# Mutating a minibinder against a PRC-barrel domain protein

A proline, flanked in its loop by an isoleucine and a phenylalanine, marked the binding site on the target, a PRC-barrel domain-containing protein from Anaerolineales. The binder was a helical miniprotein of 82 residues. All structures came from models, and the effects on binding were computed from them rather than measured.

Target sequence: MFHQLFYRQRPRNENALTMLRDKKLRRGTAVWTADGHDIGHALRLHHRQNDVNPDLKLYGSYLELFSIPFGGATYIPTDFIRDYDPADNKLLLSVTLKDIAKETWNRMPLFIAHRQTTIEPLA

Starting binder sequence: MSEEEIEEEEAEAKVEIERYKGKSFAPFVIASKFQYPGDKEVQELANKLREAIKANDKEKAIEYAIKLFARNMELKRERGPQ

Structure prediction before any mutation:
């Protein structure tokens, strides 16, 4: 049996995940870009299973949001979540609209399409 | 995609479009132009939306935003998952 630590994987941003859980991120929370645009609302989190594609430097967790400007479901790595303010019901990203468009995060990651994630629903 | 999933996506889209009626449509222009720089229809719709925003023509802005969303969904489906 092969050891799961044989290949390096990109570490999860545990600080972002801890913050979102402590502040109880809710489904429907407005998602704002770093350049001040409200682009949609949060739907759920996806957590890549540890042994998926161990030779690739993939992000570990993704926020799925629904965004009309980006054509529907949009998948932002949690590494790019800067802050969440539950009083304002606002989740702030550290990336701009242009950054997101250039990264093609409007496309579902293949390991999500193949059900190689744990889905965390938002209340 | 099941019929239930399609219905939910359409419902989410209607909610978001209504929310945007009180907000700027500039994100639609920026996102579309940078996602699909080579698609003529996207570029034309994005330009018309920009013109409607400048003219403060909310009815036309909503019309072009809906058309942009529909084209964006079509292109996304053609490209598929990463």
């Amino acid at each position: 049996m092969f050891h799961q630590l044989f290949y390096r994987q990109r570490p999860r941003n545990e600080n972002a995940l801890t913050m979102l859980r402590d502040k109880k991120l809710r489904r429907g929370t407005a998602v704002w870009t770093a350049d001040g645009h409200d682009i949609g609302h949060a739907l759920r989190l996806h957590h890549r299973q540890n042994d998926v594609n161990p030779d690739l430097k993939l992000y570990g967790s993704y926020l799925e949001l629904f965004s009309i400007p980006f054509g529907g479901a949009t998948y932002i790595p949690t590494d790019f979540i800067r802050d969440y303010d539950p009083a304002d019901n606002k989740l702030l990203l550290s990336v701009t609209l242009k950054d997101i468009a250039k990264e093609t995060w409007n496309r579902m990651p293949l390991f999500i399409a193949h059900r190689q994630t744990t889905i965390e629903p938002l209340a | 995609m099941s019929e239930e999933e399609i219905e939910e996506e359409e419902a989410e889209a209607k909610v978001e479009i209504e929310r945007y009626k009180g907000k700027s449509f500039a994100p639609f222009v920026i996102a579309s132009k940078f996602q699909y720089p080579g698609d003529k229809e996207v570029q034309e719709l994005a330009n018309k939306l920009r013109e409607a925003i400048k003219a403060n023509d909310k009815e036309k802005a909503i019309e072009y935003a809906i058309k942009l969303f529909a084209r964006n969904m079509e292109l996304k489906r053609e490209r598929g998952p990463q």

Each step mutated the binder and compared the result with the reference, the best design up to that point.

## Step 1: Y20H and A31L

In the binder's first helix, Tyr20 hydrogen-bonded to the backbone of target Asp38 and Ile39 and packed against Ile39 and Pro69. Ala31, in the second helix, lay against target Pro69 and Phe70. The pair was predicted to destabilize the complex. The binder shifted, His20 reached only Asp38, and Leu31 made only glancing contacts. Either a shorter ring at 20 or extra bulk at 31 could have unsettled the fit.

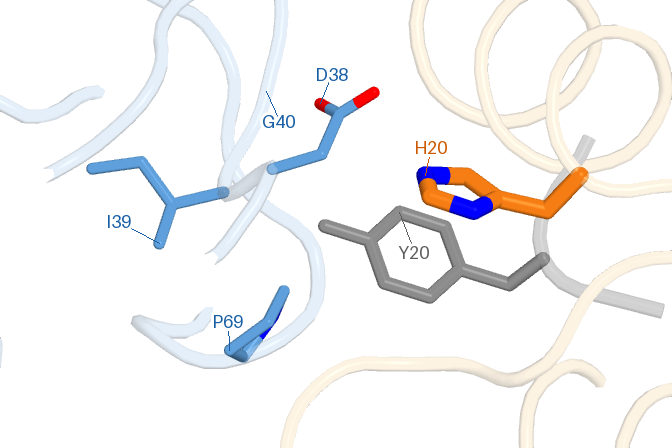
Y20H near target Asp38, Ile39 and Pro69, with the old side chain gray, the new one orange and target residues blue. Dashes in these pictures mark polar contacts in a single prediction; the text goes by what most predictions agree on, which may be fewer bonds.

## Step 2: E9L and A31E

Binder Glu9, in the first helix, rested on target Phe66, and Ala31 on the target's Pro69 and Phe70. This variant came out behind in the prediction. Leu9 kept the Phe66 contact, but Glu31 only brushed target Pro69 and Asn106. A carboxylate probably suited this nonpolar patch poorly, although its effect was not isolated.

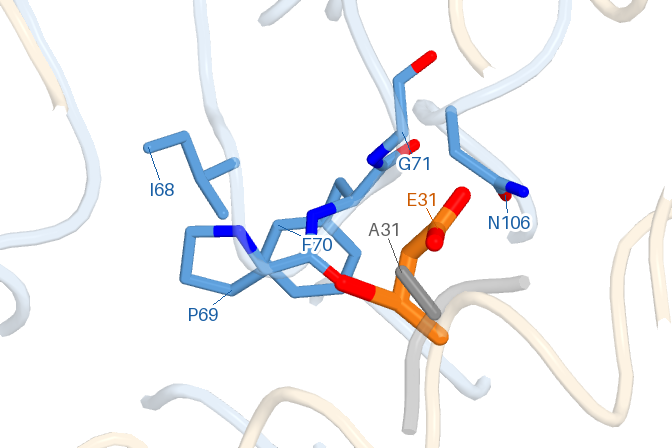
A31E near target Pro69, Phe70 and Asn106, with the old binder overlaid on the new pose.

## Step 3: E12K

Glu12, in the binder's first helix, formed a salt bridge with target Arg27, hydrogen-bonded to His41 and packed against His41, Leu43 and Phe66. Reversing its charge was predicted to improve binding, and E12K entered the reference. Lys12 retained only Phe66, while binder Lys76 gained packing on target Gly71, and binder Pro81 on target Leu110. The contacts did not readily explain the gain, but the salt bridge appeared dispensable.

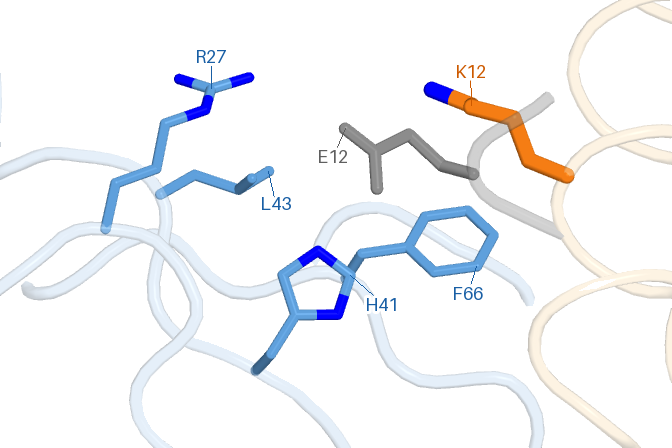
E12K with target Arg27, His41, Leu43 and Phe66.

## Step 4: F28L and I30E

In the second helix, binder Phe28 covered target Ile68 and Pro69, and binder Ile30 touched target Leu97. Together the mutations were predicted to stabilize the complex, and both were carried forward. Leu28 and Glu30 kept the same partners. Binder Tyr20, Pro27 and Ala31 gained packing on target Ile68, Pro69 and Leu97, respectively. The helix may have seated more closely, but neither mutation could be credited alone.

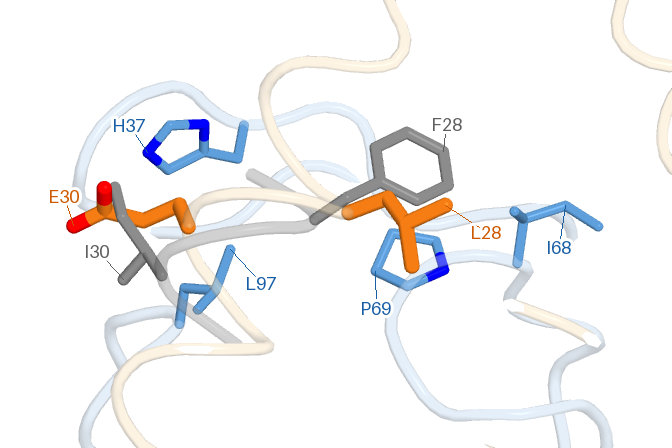
F28L and I30E with target His37, Ile68, Pro69 and Leu97.

## Step 5: F34I and Q35H

Late in the second helix, binder Phe34 lay on target Leu97 and Lys98. Binder Gln35 packed against target Phe70 and Ala101 and hydrogen-bonded to Asn106. Predicted binding was essentially unchanged, so the reference stood. Ile34 traded Leu97 for Ala101 and Lys102, while His35 kept the glutamine's partners and added hydrogen bonds to the backbone of target Ala101 and Glu103. These may have merely offset losses elsewhere.

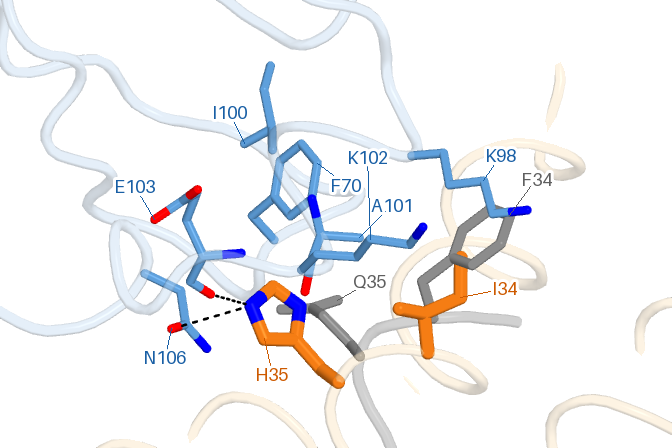
Q35H and F34I with target Phe70, Lys98, Ala101, Glu103 and Asn106.

## Step 6: F69W and Q82D

Phe69, in the binder's fourth helix, packed on target Ile68 and Gly71. The binder's terminal Gln82 hydrogen-bonded to target Thr104 and the backbones of Glu103 and Met108. The prediction put this variant far behind. Trp69 added a hydrogen bond to the Ile68 backbone, and Asp82 exchanged the Glu103 and Thr104 bonds for a salt bridge with target Arg107. Unseen costs, perhaps crowding by the indole or desolvation of the acid, may have outweighed these additions.

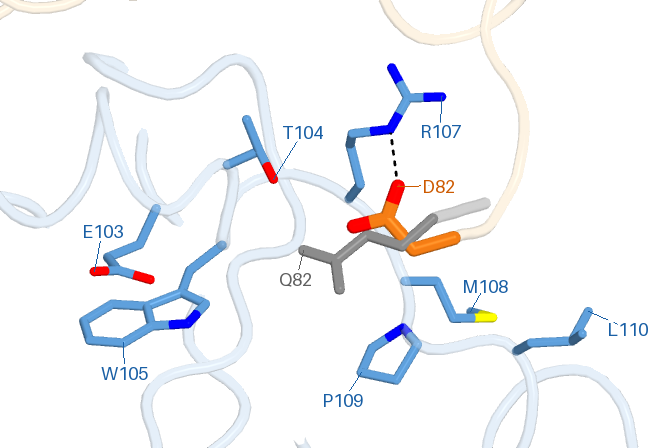
Q82D with target Glu103, Thr104, Arg107 and Met108.

## Step 7: F34I

Binder Phe34, which contacted target Leu97 and Lys98, was now replaced alone. The prediction barely moved, and the mutation was not kept. Ile34 packed on target Lys98 and Ala101, suggesting that this helical surface did not require an aromatic ring.

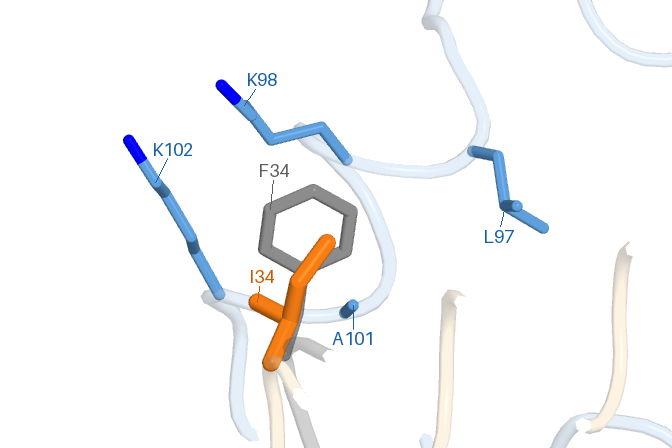
F34I with target Leu97, Lys98 and Ala101.

## Step 8: I17A and K76M

Binder Ile17, in the first helix, packed against target Ile68. Binder Lys76, in the fourth, lay on target Gly71 and hydrogen-bonded to the backbone of Ala73 and Asn106. The mutations were predicted to impair binding severely. Ala17 hardly reached Ile68, and Met76 packed on Gly71 and Asn106 without hydrogen bonds. Lost hydrophobic cover and the missing amine were both plausible causes.

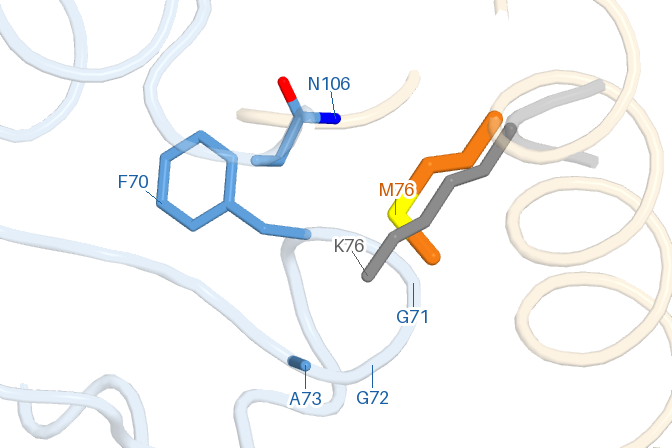
K76M with target Gly71, Ala73 and Asn106.

## Step 9: P27F and K76D

Pro27, early in the binder's second helix, sat against target His37 and Pro69, while Lys76 bridged the target backbone at Ala73 and Asn106. A large destabilization of the complex was predicted. Phe27 kept both partners, but Asp76 only grazed target Gly71 and Asn106. A short acid cannot donate hydrogen bonds to backbone carbonyls, which probably contributed, though Phe27 may have shared the cost.

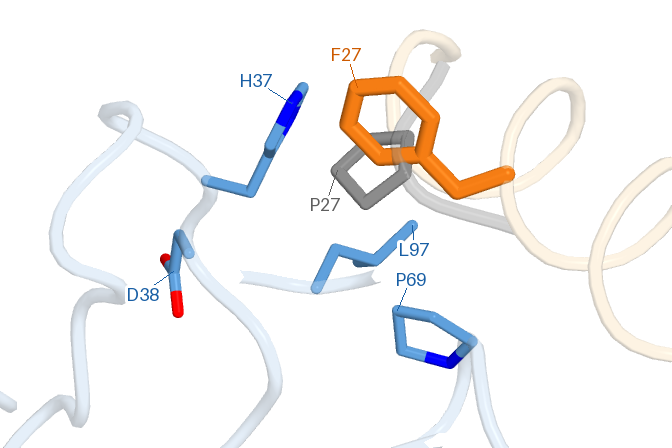
P27F with target His37 and Pro69.

## Step 10: I17F and N72V

Binder Ile17 contacted target Ile68, whereas Asn72, in the binder's fourth helix, only skimmed target Pro69 and Gly71. This design fell far behind in the prediction. Phe17 still met Ile68 and Val72 stayed marginal, but the binder moved, losing its Pro27 packing and the salt bridge from its Lys23 to target Asp38. The larger ring may have displaced the helices, although Val72 was not ruled out.

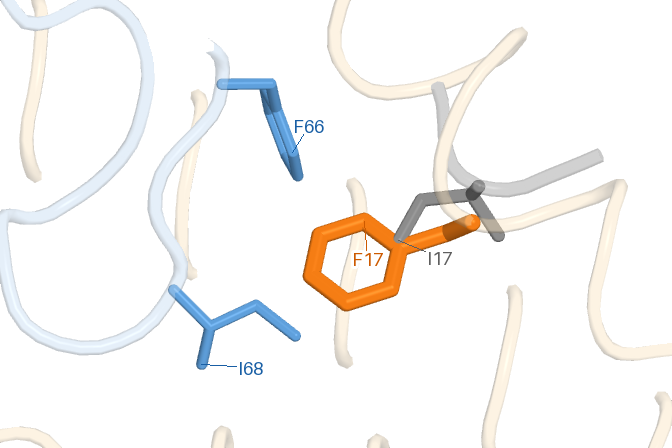
I17F near target Phe66 and Ile68, with the old binder overlaid on the new pose.

## Step 11: A31L

In the reference, binder Ala31 nestled among target Pro69, Phe70 and Leu97. Leucine alone was predicted to impair binding. It touched the same residues, while binder Phe34 lost Leu97. Together with steps 1 and 2, this suggested room for little more than a methyl group.

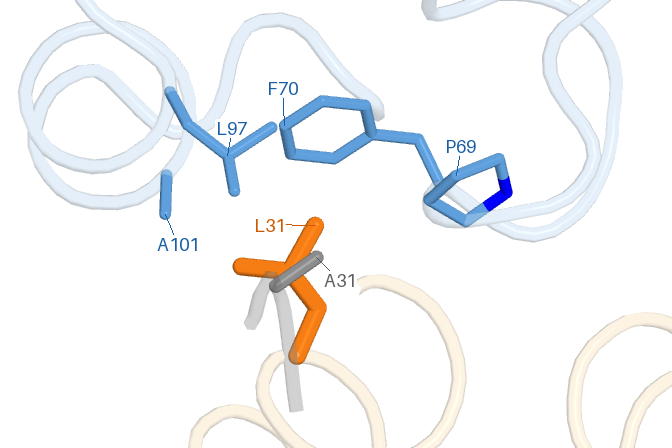
A31L with target Pro69, Phe70 and Leu97.

## Step 12: L28W and Q82Y

Binder Leu28 packed on target Ile68 and Pro69, and binder Gln82 bonded to target Glu103, Thr104 and Met108. The two aromatics came out behind in the prediction. Trp28 kept its partners, but binder Tyr20 lost Ile68. Tyr82 packed on target Arg107 and Met108 and made backbone hydrogen bonds with Met108 and Leu110. Crowding at 28 was one possible, unisolated cause.

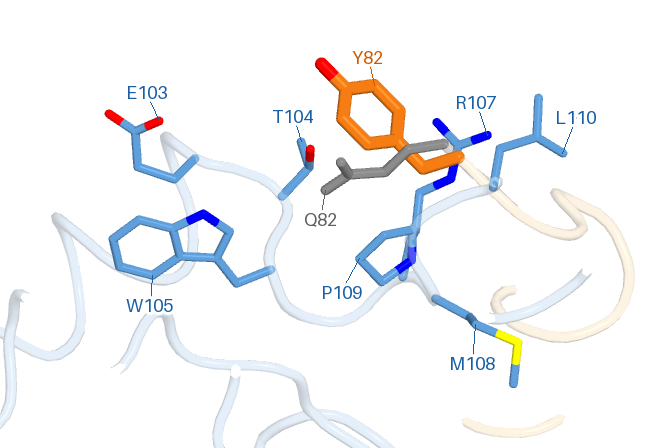
Q82Y with target Arg107, Met108 and Leu110.

## Step 13: K76F

Binder Lys76, with its hydrogen bonds to the backbone of target Ala73 and Asn106, was mutated alone. Phenylalanine was predicted to destabilize the complex. The ring packed on Gly71, Ala73 and Asn106 but made neither bond. All three replacements at 76 lost these bonds, suggesting that packing could not stand in for the amine.

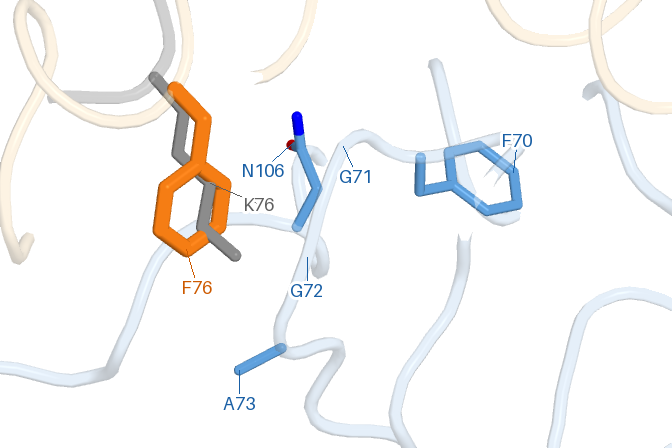
K76F with target Gly71, Ala73 and Asn106.

## Step 14: Y36F

Tyr36, in the loop after the binder's second helix, hydrogen-bonded to target Asn106. Removing its hydroxyl left predicted binding about level, and the reference was retained. Phe36 had no lasting target contact, while binder Lys76 gained a bond to the backbone of target Phe70. The tyrosine's bond was apparently minor or compensated.

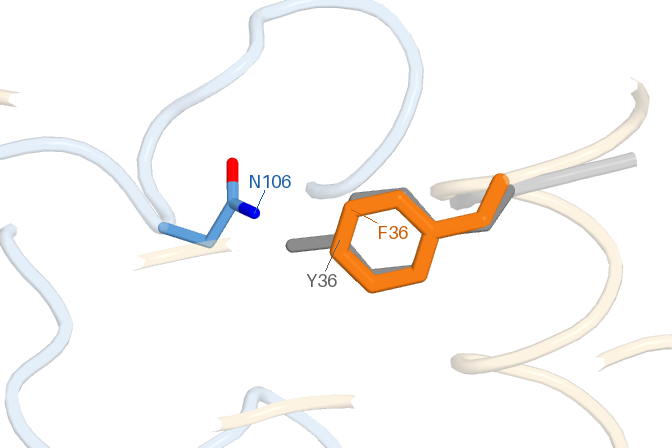
Y36F beside target Asn106.

## Step 15: Q82V

Binder Gln82 bonded to target Glu103 and Thr104, and through its backbone to Met108. Valine made no appreciable difference in the prediction and was not adopted. It packed on target Arg107 and kept only the Met108 bond, implying that the glutamine side chain was not essential.

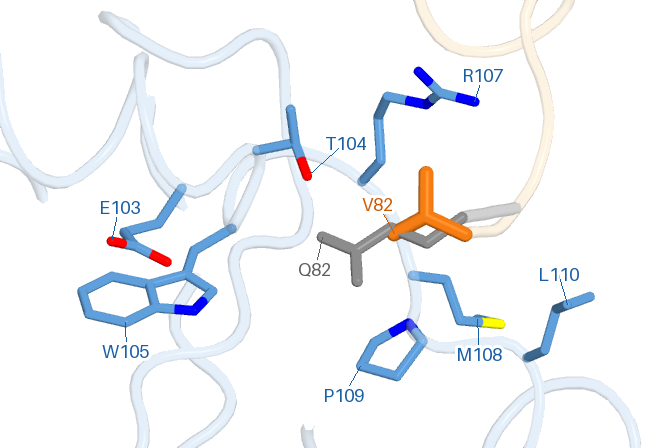
Q82V with target Thr104, Arg107 and Met108.

## Step 16: P27K

Binder Pro27 rested against target His37 and Pro69. Its replacement was predicted to impair binding. Lys27 only brushed target Gly36 and His37, binder Ala31 lost target Phe70, and the salt bridge to target Asp38 disappeared. The compact, rigid proline probably helped seat the second helix.

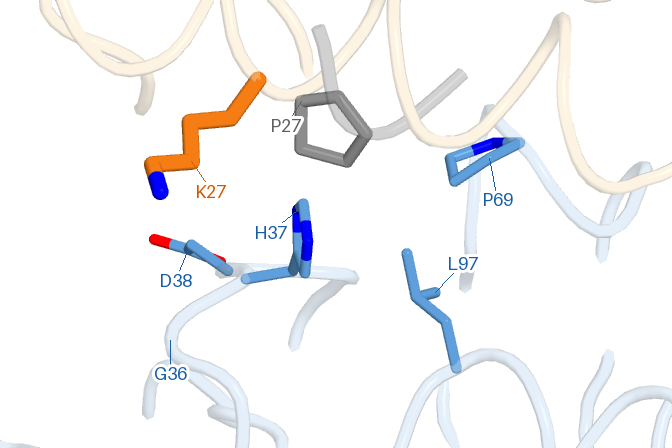
P27K with target Gly36, His37 and Pro69.

## Step 17: F34I and F69W

Binder Phe34 touched target Leu97 and Lys98, and binder Phe69 covered target Ile68 and Gly71. The prediction placed this pair behind the reference. Ile34 moved toward target Ala101 and Lys102, while Trp69 bonded to the Ile68 backbone but lost Gly71. Because F34I alone was neutral, tryptophan was the likelier cause, perhaps being too bulky for this spot.

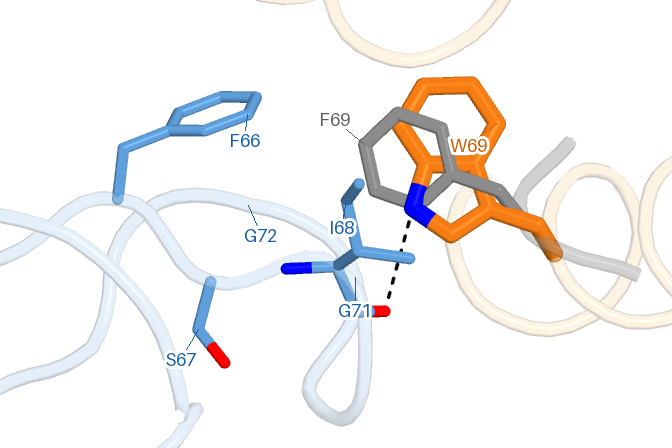
F69W with target Ile68 and Gly71.

## Step 18: L28F and F34E

Binder Leu28 lay on target Ile68 and Pro69, and binder Phe34 on target Leu97 and Lys98. The variant drew roughly even in the prediction and was not kept. Phe28 held the same partners, and Glu34 packed on target Lys98 and Ala101 without a salt bridge. Both positions seemed tolerant, though opposing effects could have cancelled.

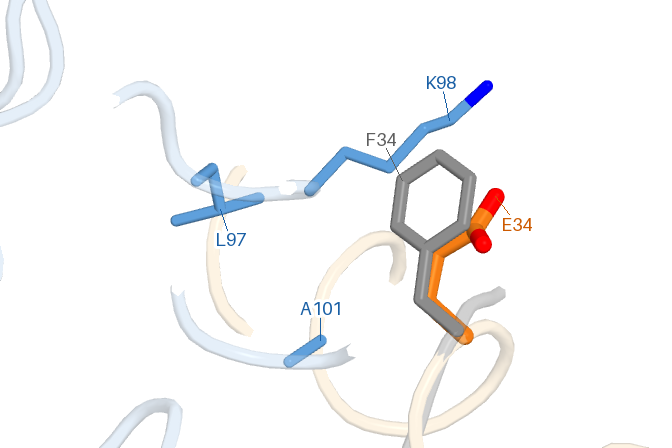
F34E with target Leu97, Lys98 and Ala101.

## The final design

The best design was the reference from step 4, carrying E12K, F28L and I30E. It came out far ahead of the starting binder in the prediction, with a confidently modelled interface.

Final binder sequence: MSEEEIEEEEAKAKVEIERYKGKSFAPLVEASKFQYPGDKEVQELANKLREAIKANDKEKAIEYAIKLFARNMELKRERGPQ

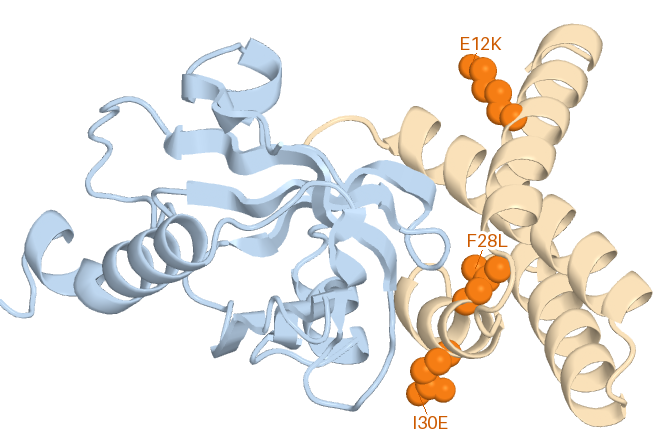
The final complex, with the target pale blue, the binder pale orange and the mutated side chains as orange spheres.

## What the predictions favored

The interface centered on the target's Ile68, Pro69, Phe70 and Gly71. Against them, the predictions favored closely fitted binder side chains: isoleucine at 17, tyrosine at 20, proline at 27, leucine or phenylalanine at 28, alanine at 31 and phenylalanine at 69. They also favored lysine at 76, donating hydrogen bonds to the backbone of target Ala73 and Asn106. Single mutations supported 27, 31 and 76, while the other preferences rested on pairs.

At the edges, lysine was preferred to glutamate at binder position 12, and glutamate at 30 accompanied a predicted gain. Positions 34, 35, 36 and 82 tolerated some substitutions, with the binder's tail held mainly by backbone bonds to target Arg107 and Met108. The predictions argued against enlarging Ala31, replacing Pro27 or removing the Lys76 amine, and more tentatively against resizing Ile17 or placing tryptophan at 28 or 69.